Designing a nanobody against a SiaC family protein

The target was a SiaC family regulatory phosphoprotein domain-containing protein from Gammaproteobacteria, possibly a single domain of it. The binder was a 112-residue nanobody.

Target sequence: MKFEKTQRTPLVELSPESCLIKGECYPENIAEWSGPVLESLKQTMVEADSEFKVDIELYYFNSSSAKFLFDFFEFLEGSSEEGKKIRINWRYRAEDDTMQEAGEDFQEDITACEFNLVIVEYPSEEQG

Starting nanobody: EVQLVESGGGLVQAGGSLRLSCVASGITDRLKFMAWYRQPPGNERDWVATIFSGITEYADSVKGRFTVSRDNAKNTLYLQMNSLEPEDTATYYCWDYFRDIWGQGTLVTVSS

A model of the two together, with the target as the first chain:
């Protein structure tokens, strides 16, 4: 399942093995955007094997999108408590203190999933 | 067991500045998703600002004049209020989104 990147929403790619969220997230209505995304994640998790990898690489998000991320992680925590082995990689650029701090704050709350803070480097070209 | 206590309110002349504090006690983890609200005399509580980590949002009426921040080492939320106007007169409350708890408030009076 794939949710294409827009100006205000990230790329989301889902498979029985993994989830990727990449880009920026500041839609005018987070519930309208995130509802279908969360539903697709729930359906995918039913079909997933015992292991599931999540890669999150956001360059910006607003406070309403933080609410989506909390719901997203709460679902993953519940799935892990039910027996899935879930690994979350919070990927951020080394100079991005804001995304580093956000990742640290999420990591503090997440106990059932493996949560890794991963520094990434890109060429000085645009990011997408 | 978790309590929020605001402080730093007082009387200030228009154009002045105040810094409000909200100290959390009974907590072992970081303050994460917090907000400031204010209640003008005889009115309902109005949203002022929200902070999650380093990500902030402001009501239009205070944007550019108020800054919310936090100090994780002290479990303290701050609201720096500059260029105060009489319309900013209110009791200011901090709010923890996930715990759904409020402080008792601190009164700010801006005189003309």
């Amino acid at each position: 399942m794939k949710f294409e990147k827009t100006q205000r929403t990230p790329l989301v790619e889902l498979s029985p093995e993994s989830c990727l969220i990449k880009g920026e997230c500041y839609p005018e209505n987070i519930a309208e955007w995130s509802g279908p995304v969360l539903e697709s994640l729930k359906q995918t998790m039913v079909e997933a094997d015992s292991e599931f990898k999540v890669d999150i690489e956001l360059y910006y998000f607003n406070s309403s999108s933080a609410k989506f991320l909390f719901d997203f992680f709460e679902f993953l925590e519940g799935s892990s408590e039910e027996g899935k082995k879930i690994r979350i990689n919070w990927r951020y650029r080394a100079e991005d203190d804001t995304m580093q701090e956000a990742g640290e704050d999420f990591q503090e709350d997440i106990t059932a999933c493996e949560f890794n803070l991963v520094i990434v480097e890109y060429p000085s070209e645009e990011q997408g | 067991e978790v309590q929020l206590v605001e402080s730093g309110g007082g009387l200030v002349q228009a154009g002045g500045s105040l810094r409000l504090s909200c100290v959390a006690s009974g907590i072992t983890d970081r303050l994460k998703f917090m907000a400031w609200y204010r209640q003008p005399p005889g009115n309902e509580r109005d949203w002022v600002a929200t902070i999650f980590s380093g990500i902030t949002e402001y009501a239009d009426s205070v944007k550019g004049r108020f800054t919310v921040s936090r100090d994780n080492a002290k479990n303290t939320l701050y609201l720096q209020m500059n260029s105060l106007e009489p319309e900013d007169t209110a009791t200011y409350y901090c709010w923890d989104y996930f715990r759904d708890i409020w402080g008792q408030g601190t009164l700010v009076t801006v005189s003309s």

The target site comprised a loop (Y60 to N62), a helical stretch from S63 to F70, and an acidic helical stretch from D97 to D109. Numbering runs sequentially along each chain, without an antibody scheme. All structures and outcomes here were predicted by a model, and no binding was measured. Each trial altered the reference, meaning the best design so far.

Trial 1. F33L and F98L replaced two binder phenylalanines: F33 in CDR1 lay against target S63, K67 and F70, and F98 in CDR3 against F70. The pair ranked far better and became the reference. L33 kept only K67, L98 kept F70, and binder K32 moved onto F70. Smaller hydrophobic side chains may have eased crowding there.

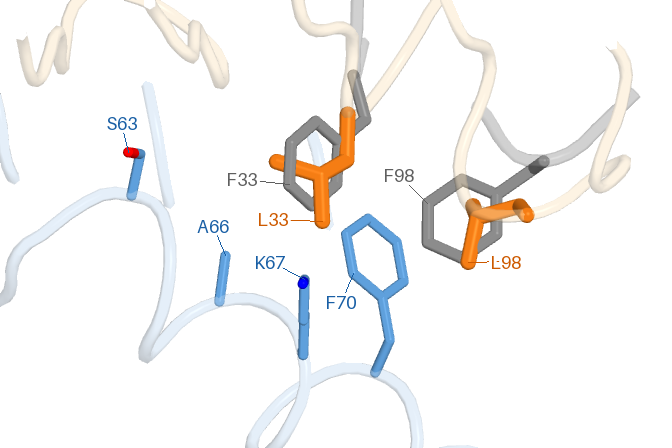
F33L and F98L beside target S63, A66, K67 and F70, with old side chains gray, new ones orange and target residues blue. Each close-up shows one of several predicted models, with close polar atoms joined by dashes; the text goes by what most predictions agree on, which may be fewer bonds.

Trial 2. S53R changed a CDR2 serine that hydrogen-bonded to target D105. It was computed to be strongly unfavorable and was dropped. R53 touched E101 and formed a salt bridge with D105, so the contacts did not explain the loss.

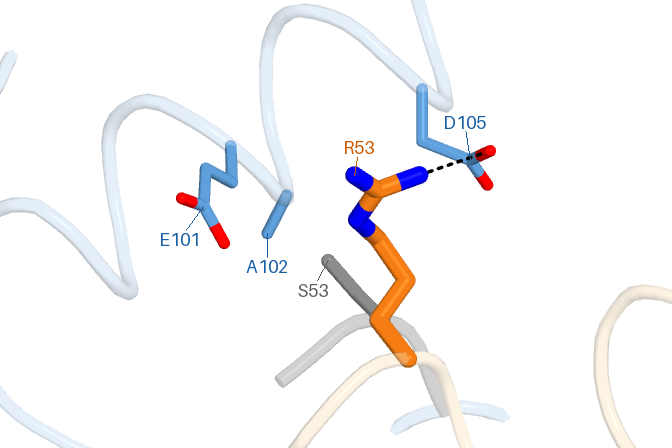
S53R with target E101, A102 and D105.

Trial 3. L33F restored the original ring where leucine touched target K67. The reversion ranked worse, and leucine stayed. F33 reached S63, A66, K67 and F70, but binder K32 lost F70. The ring probably competed for space with its neighbor, despite touching more of the target.

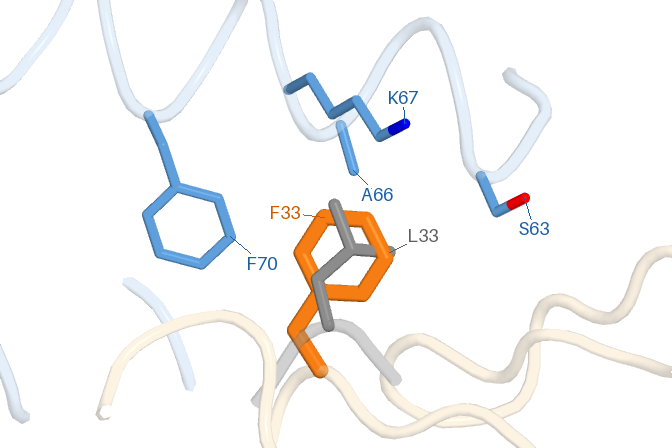
L33F with target S63, A66, K67 and F70.

Trial 4. R30G removed a CDR1 arginine that salt-bridged target D105, E108 and D109, while Y97E replaced a CDR3 tyrosine resting on K67. The ranking was essentially unchanged, and the reference stood. G30 made no lasting contact and E97 only grazed K67. Either both substitutions mattered little, or their effects canceled.

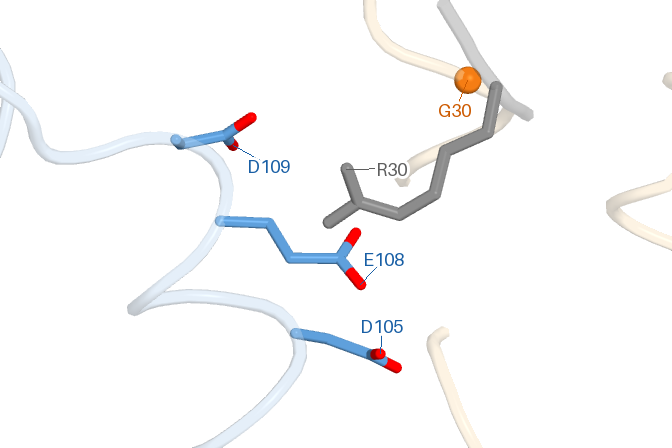
R30G with target D105, E108 and D109.

Trial 5. Y97E alone again replaced the tyrosine against target K67. This was computed to be favorable and was carried forward. Although E97 only brushed the lysine, its negative charge plausibly suited that neighbor. The comparison with trial 4 suggested that losing R30 had offset this gain.

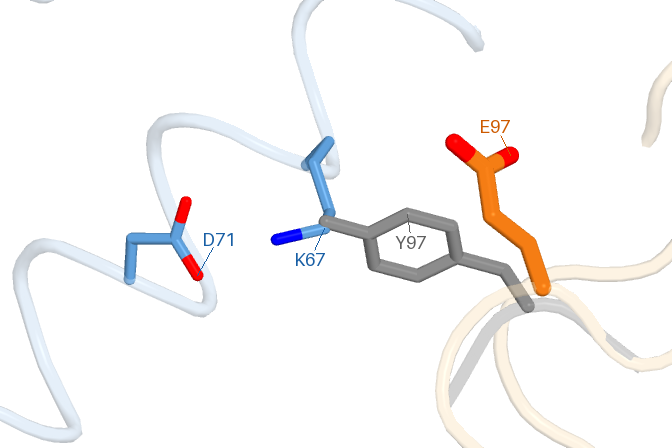
Y97E with target K67 and D71.

Trial 6. R30N changed the arginine bridging target D105, E108 and D109, and L98Y changed the leucine against K67 and F70. The design ranked far worse and was discarded. N30 offered only a hydrogen bond to E108, and Y98 touched only F70. Lost charge pairing and renewed aromatic bulk could both have contributed.

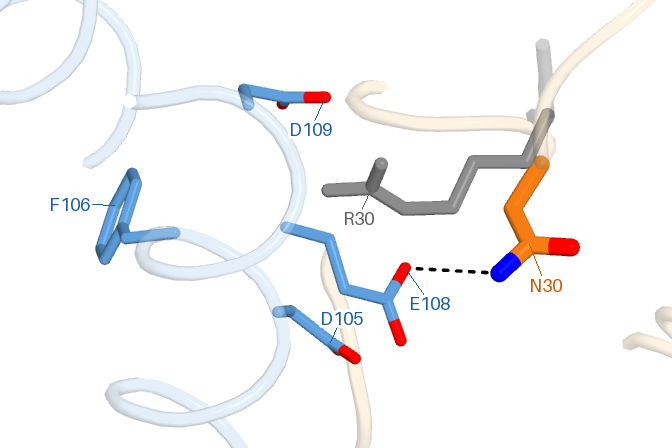
R30N with target D105, F106, E108 and D109.

Trial 7. I55D, E97D and L98I came together. I55 in CDR2 nestled against target F61, N62, S63 and T98, E97 skimmed K67, and L98 met K67 and F70. The combination was computed to be highly unfavorable and was rejected. The model could not place this binder reliably. Putting a charge against F61 may have been costly, but that substitution was not isolated.

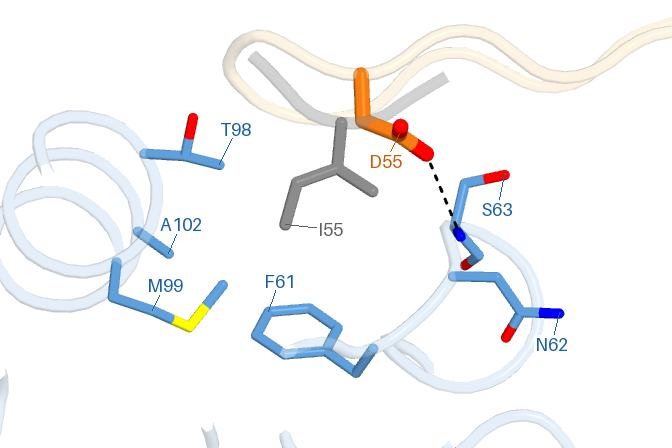
I55D with target F61, N62, S63 and T98.

Trial 8. T56I in CDR2 and D100K in CDR3 altered residues with no persistent target contact. Together they ranked worse, and the reference was kept. I56 just reached target S63, while K100 brought a positive charge near K67. Repulsion between the lysines was a likely cause.

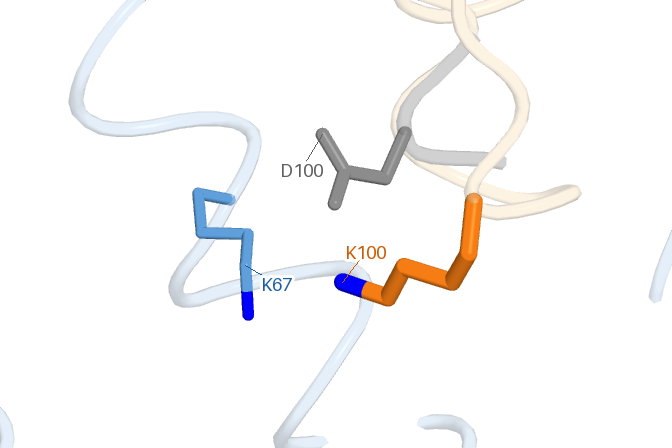
D100K with target K67.

Trial 9. T50I replaced a CDR2 threonine against target S63, and I55T replaced the isoleucine against F61, N62, S63 and T98. A much worse ranking ruled the pair out. I50 still touched S63, but T55 kept only a backbone hydrogen bond to it, and binder E57 lost its own bond to that serine. Giving up the nonpolar contact at position 55 probably hurt.

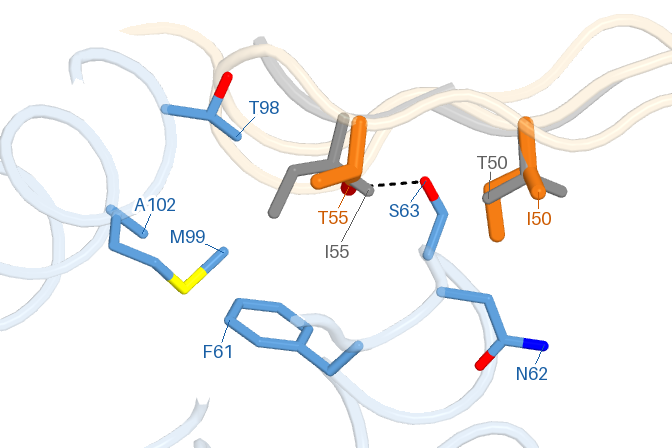
I55T and T50I with target F61, N62, S63 and T98.

Trial 10. L33S changed the leucine on target K67, and I55V shortened the isoleucine beside F61 and T98. The result was computed to be very unfavorable and was not kept. No dependable binding geometry emerged. Both substitutions removed hydrophobic surface, which may have left too little to seat the nanobody.

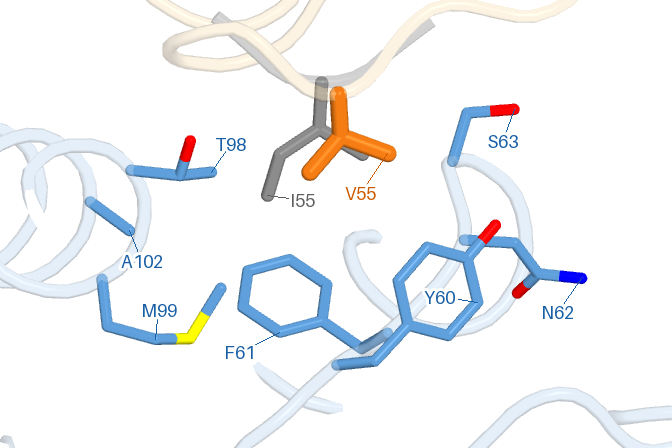
I55V with target F61, N62, S63 and T98.

Trial 11. R30K, L33F and L98T changed the arginine on target D105, E108 and D109, the leucine on K67, and the leucine on K67 and F70. This variant ranked far below the reference and was set aside. K30 bridged only D105, T98 of the binder lost steady contact, and F33 met K67 and F70 as binder K32 again left F70. L33F had already been unfavorable alone, and the other losses probably added to it.

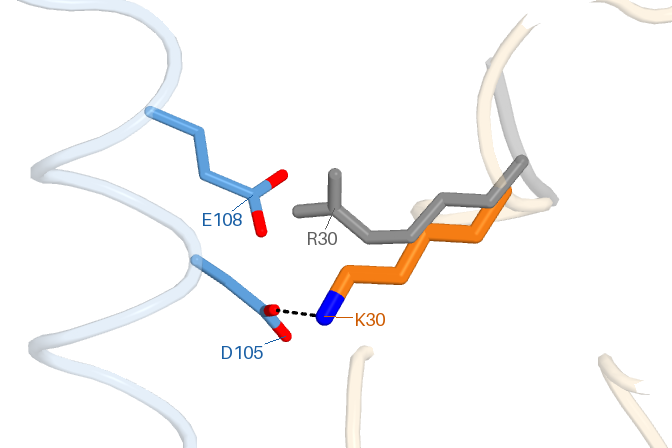
R30K with target D105 and E108, the old binder overlaid on the new pose.

Trial 12. I51V and E57D shortened two CDR2 residues. I51 had no stable target contact, whereas E57 hydrogen-bonded to target N62, S63 and the backbone of S64. The pair ranked better and became the reference. V51 lightly touched S63, and D57 bonded to both its side chain and backbone. The shorter acid may have fitted this helix start more neatly, though V51 could share the credit.

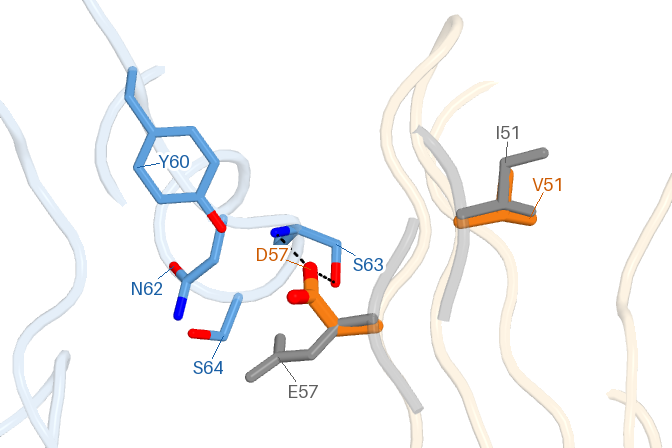
E57D and I51V with target Y60, N62, S63 and S64.

Trial 13. L33M replaced the leucine on target K67, and S53P replaced the serine bonded to D105. These were computed to be strongly unfavorable, so neither was kept. The binder's placement became uncertain. Proline may have distorted CDR2, but its effect could not be separated from methionine's.

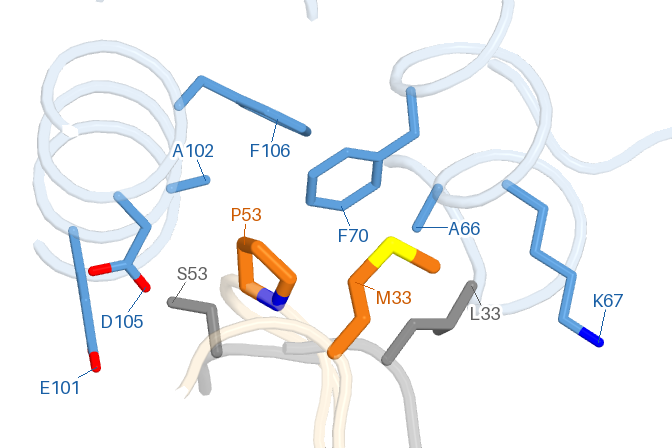
S53P and L33M with target A66, K67, F70, A102 and D105.

Trial 14. S53L, G54R and T56I reworked CDR2, where S53 bonded to target D105, G54 grazed E101 and T56 made no regular contact. The set ranked better and was adopted. L53 lay across E101, A102 and D105, while R54 leaned on D97 and T98 and salt-bridged E101. I56 stayed off the target. Wider coverage of the helix and a well-placed positive charge probably helped, though neither was tested alone.

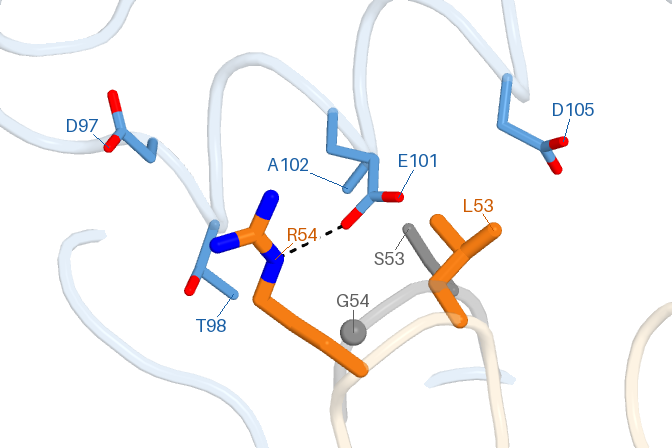
S53L and G54R with target D97, T98, E101, A102 and D105.

Trial 15. T50N changed the threonine that touched target S63 and shared a backbone hydrogen bond with it, and R54L changed the arginine paired with E101. The design ranked much worse and was dropped. N50 only skirted S63 and S64, and L54 touched T98 and E101 without a charge to offer. Either lost polar interaction could have been responsible.

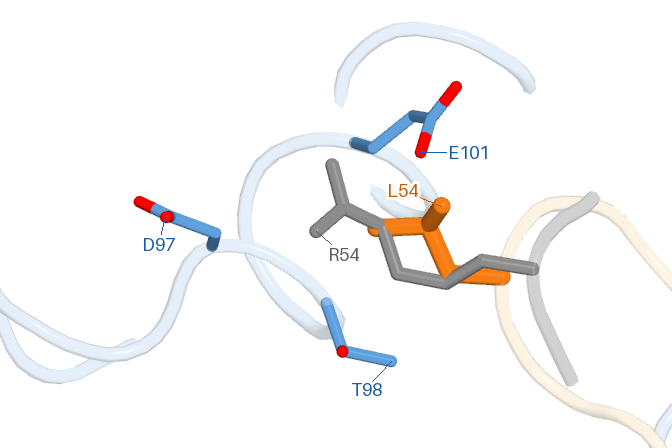
R54L with target D97, T98 and E101.

Trial 16. R30T replaced the arginine bridging target D105, E108 and D109, and I55V trimmed the isoleucine against F61, N62, S63 and T98. The pair was computed to be highly unfavorable, leaving the reference in place. Neither new residue held on to the target, and the nanobody shifted, apparently having lost anchors on separate parts of the site.

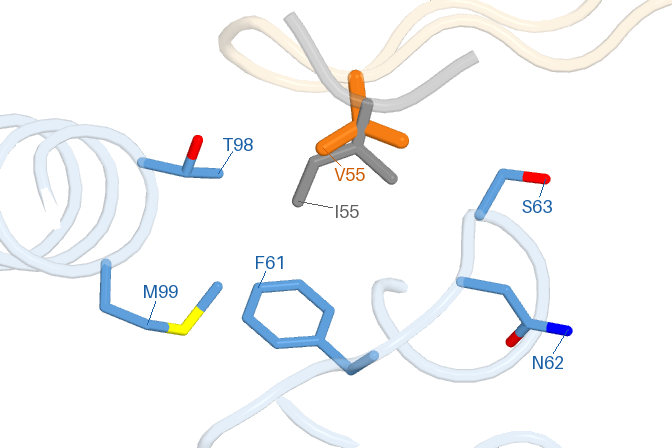
I55V with target F61, N62, S63 and T98.

The best design came from trial 14 and carried F33L, I51V, S53L, G54R, T56I, E57D, Y97E and F98L. It ranked far better than the start, with a confidently predicted interface.

Final nanobody: EVQLVESGGGLVQAGGSLRLSCVASGITDRLKLMAWYRQPPGNERDWVATVFLRIIDYADSVKGRFTVSRDNAKNTLYLQMNSLEPEDTATYYCWDELRDIWGQGTLVTVSS

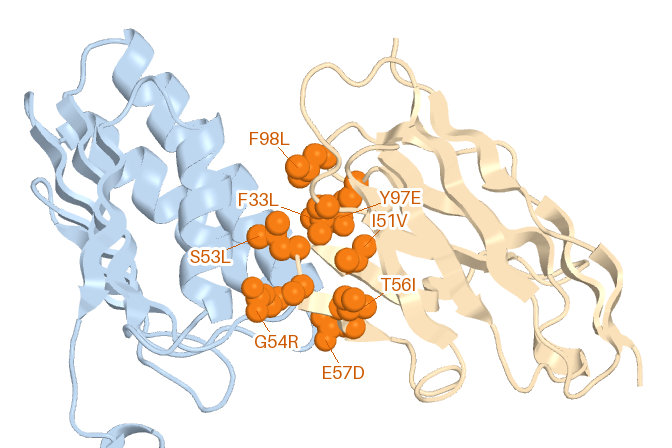
The final complex, with the target pale blue, the binder pale orange and side chains that differ from the start as orange spheres.

The predictions favored a hydrophobic center with matched charges around it. Binder F52, never varied, lay against target F61, A66, F70 and F106, with I55 beside F61 and T98. Leucines at binder positions 33 and 98 suited the K67 and F70 patch. Along the acidic helix, the favored design placed R30 by D105, E108 and D109, L53 over A102, and R54 by E101. Binder T50 and D57 hydrogen-bonded to target S63, and an acid at 97 complemented K67.

The predictions argued against phenylalanine at binder position 33 and arginine at 53, even though both added contacts. Less directly, since these changes came in combinations, they argued against replacing R30, making I55 smaller or polar, and putting a positive charge near target K67.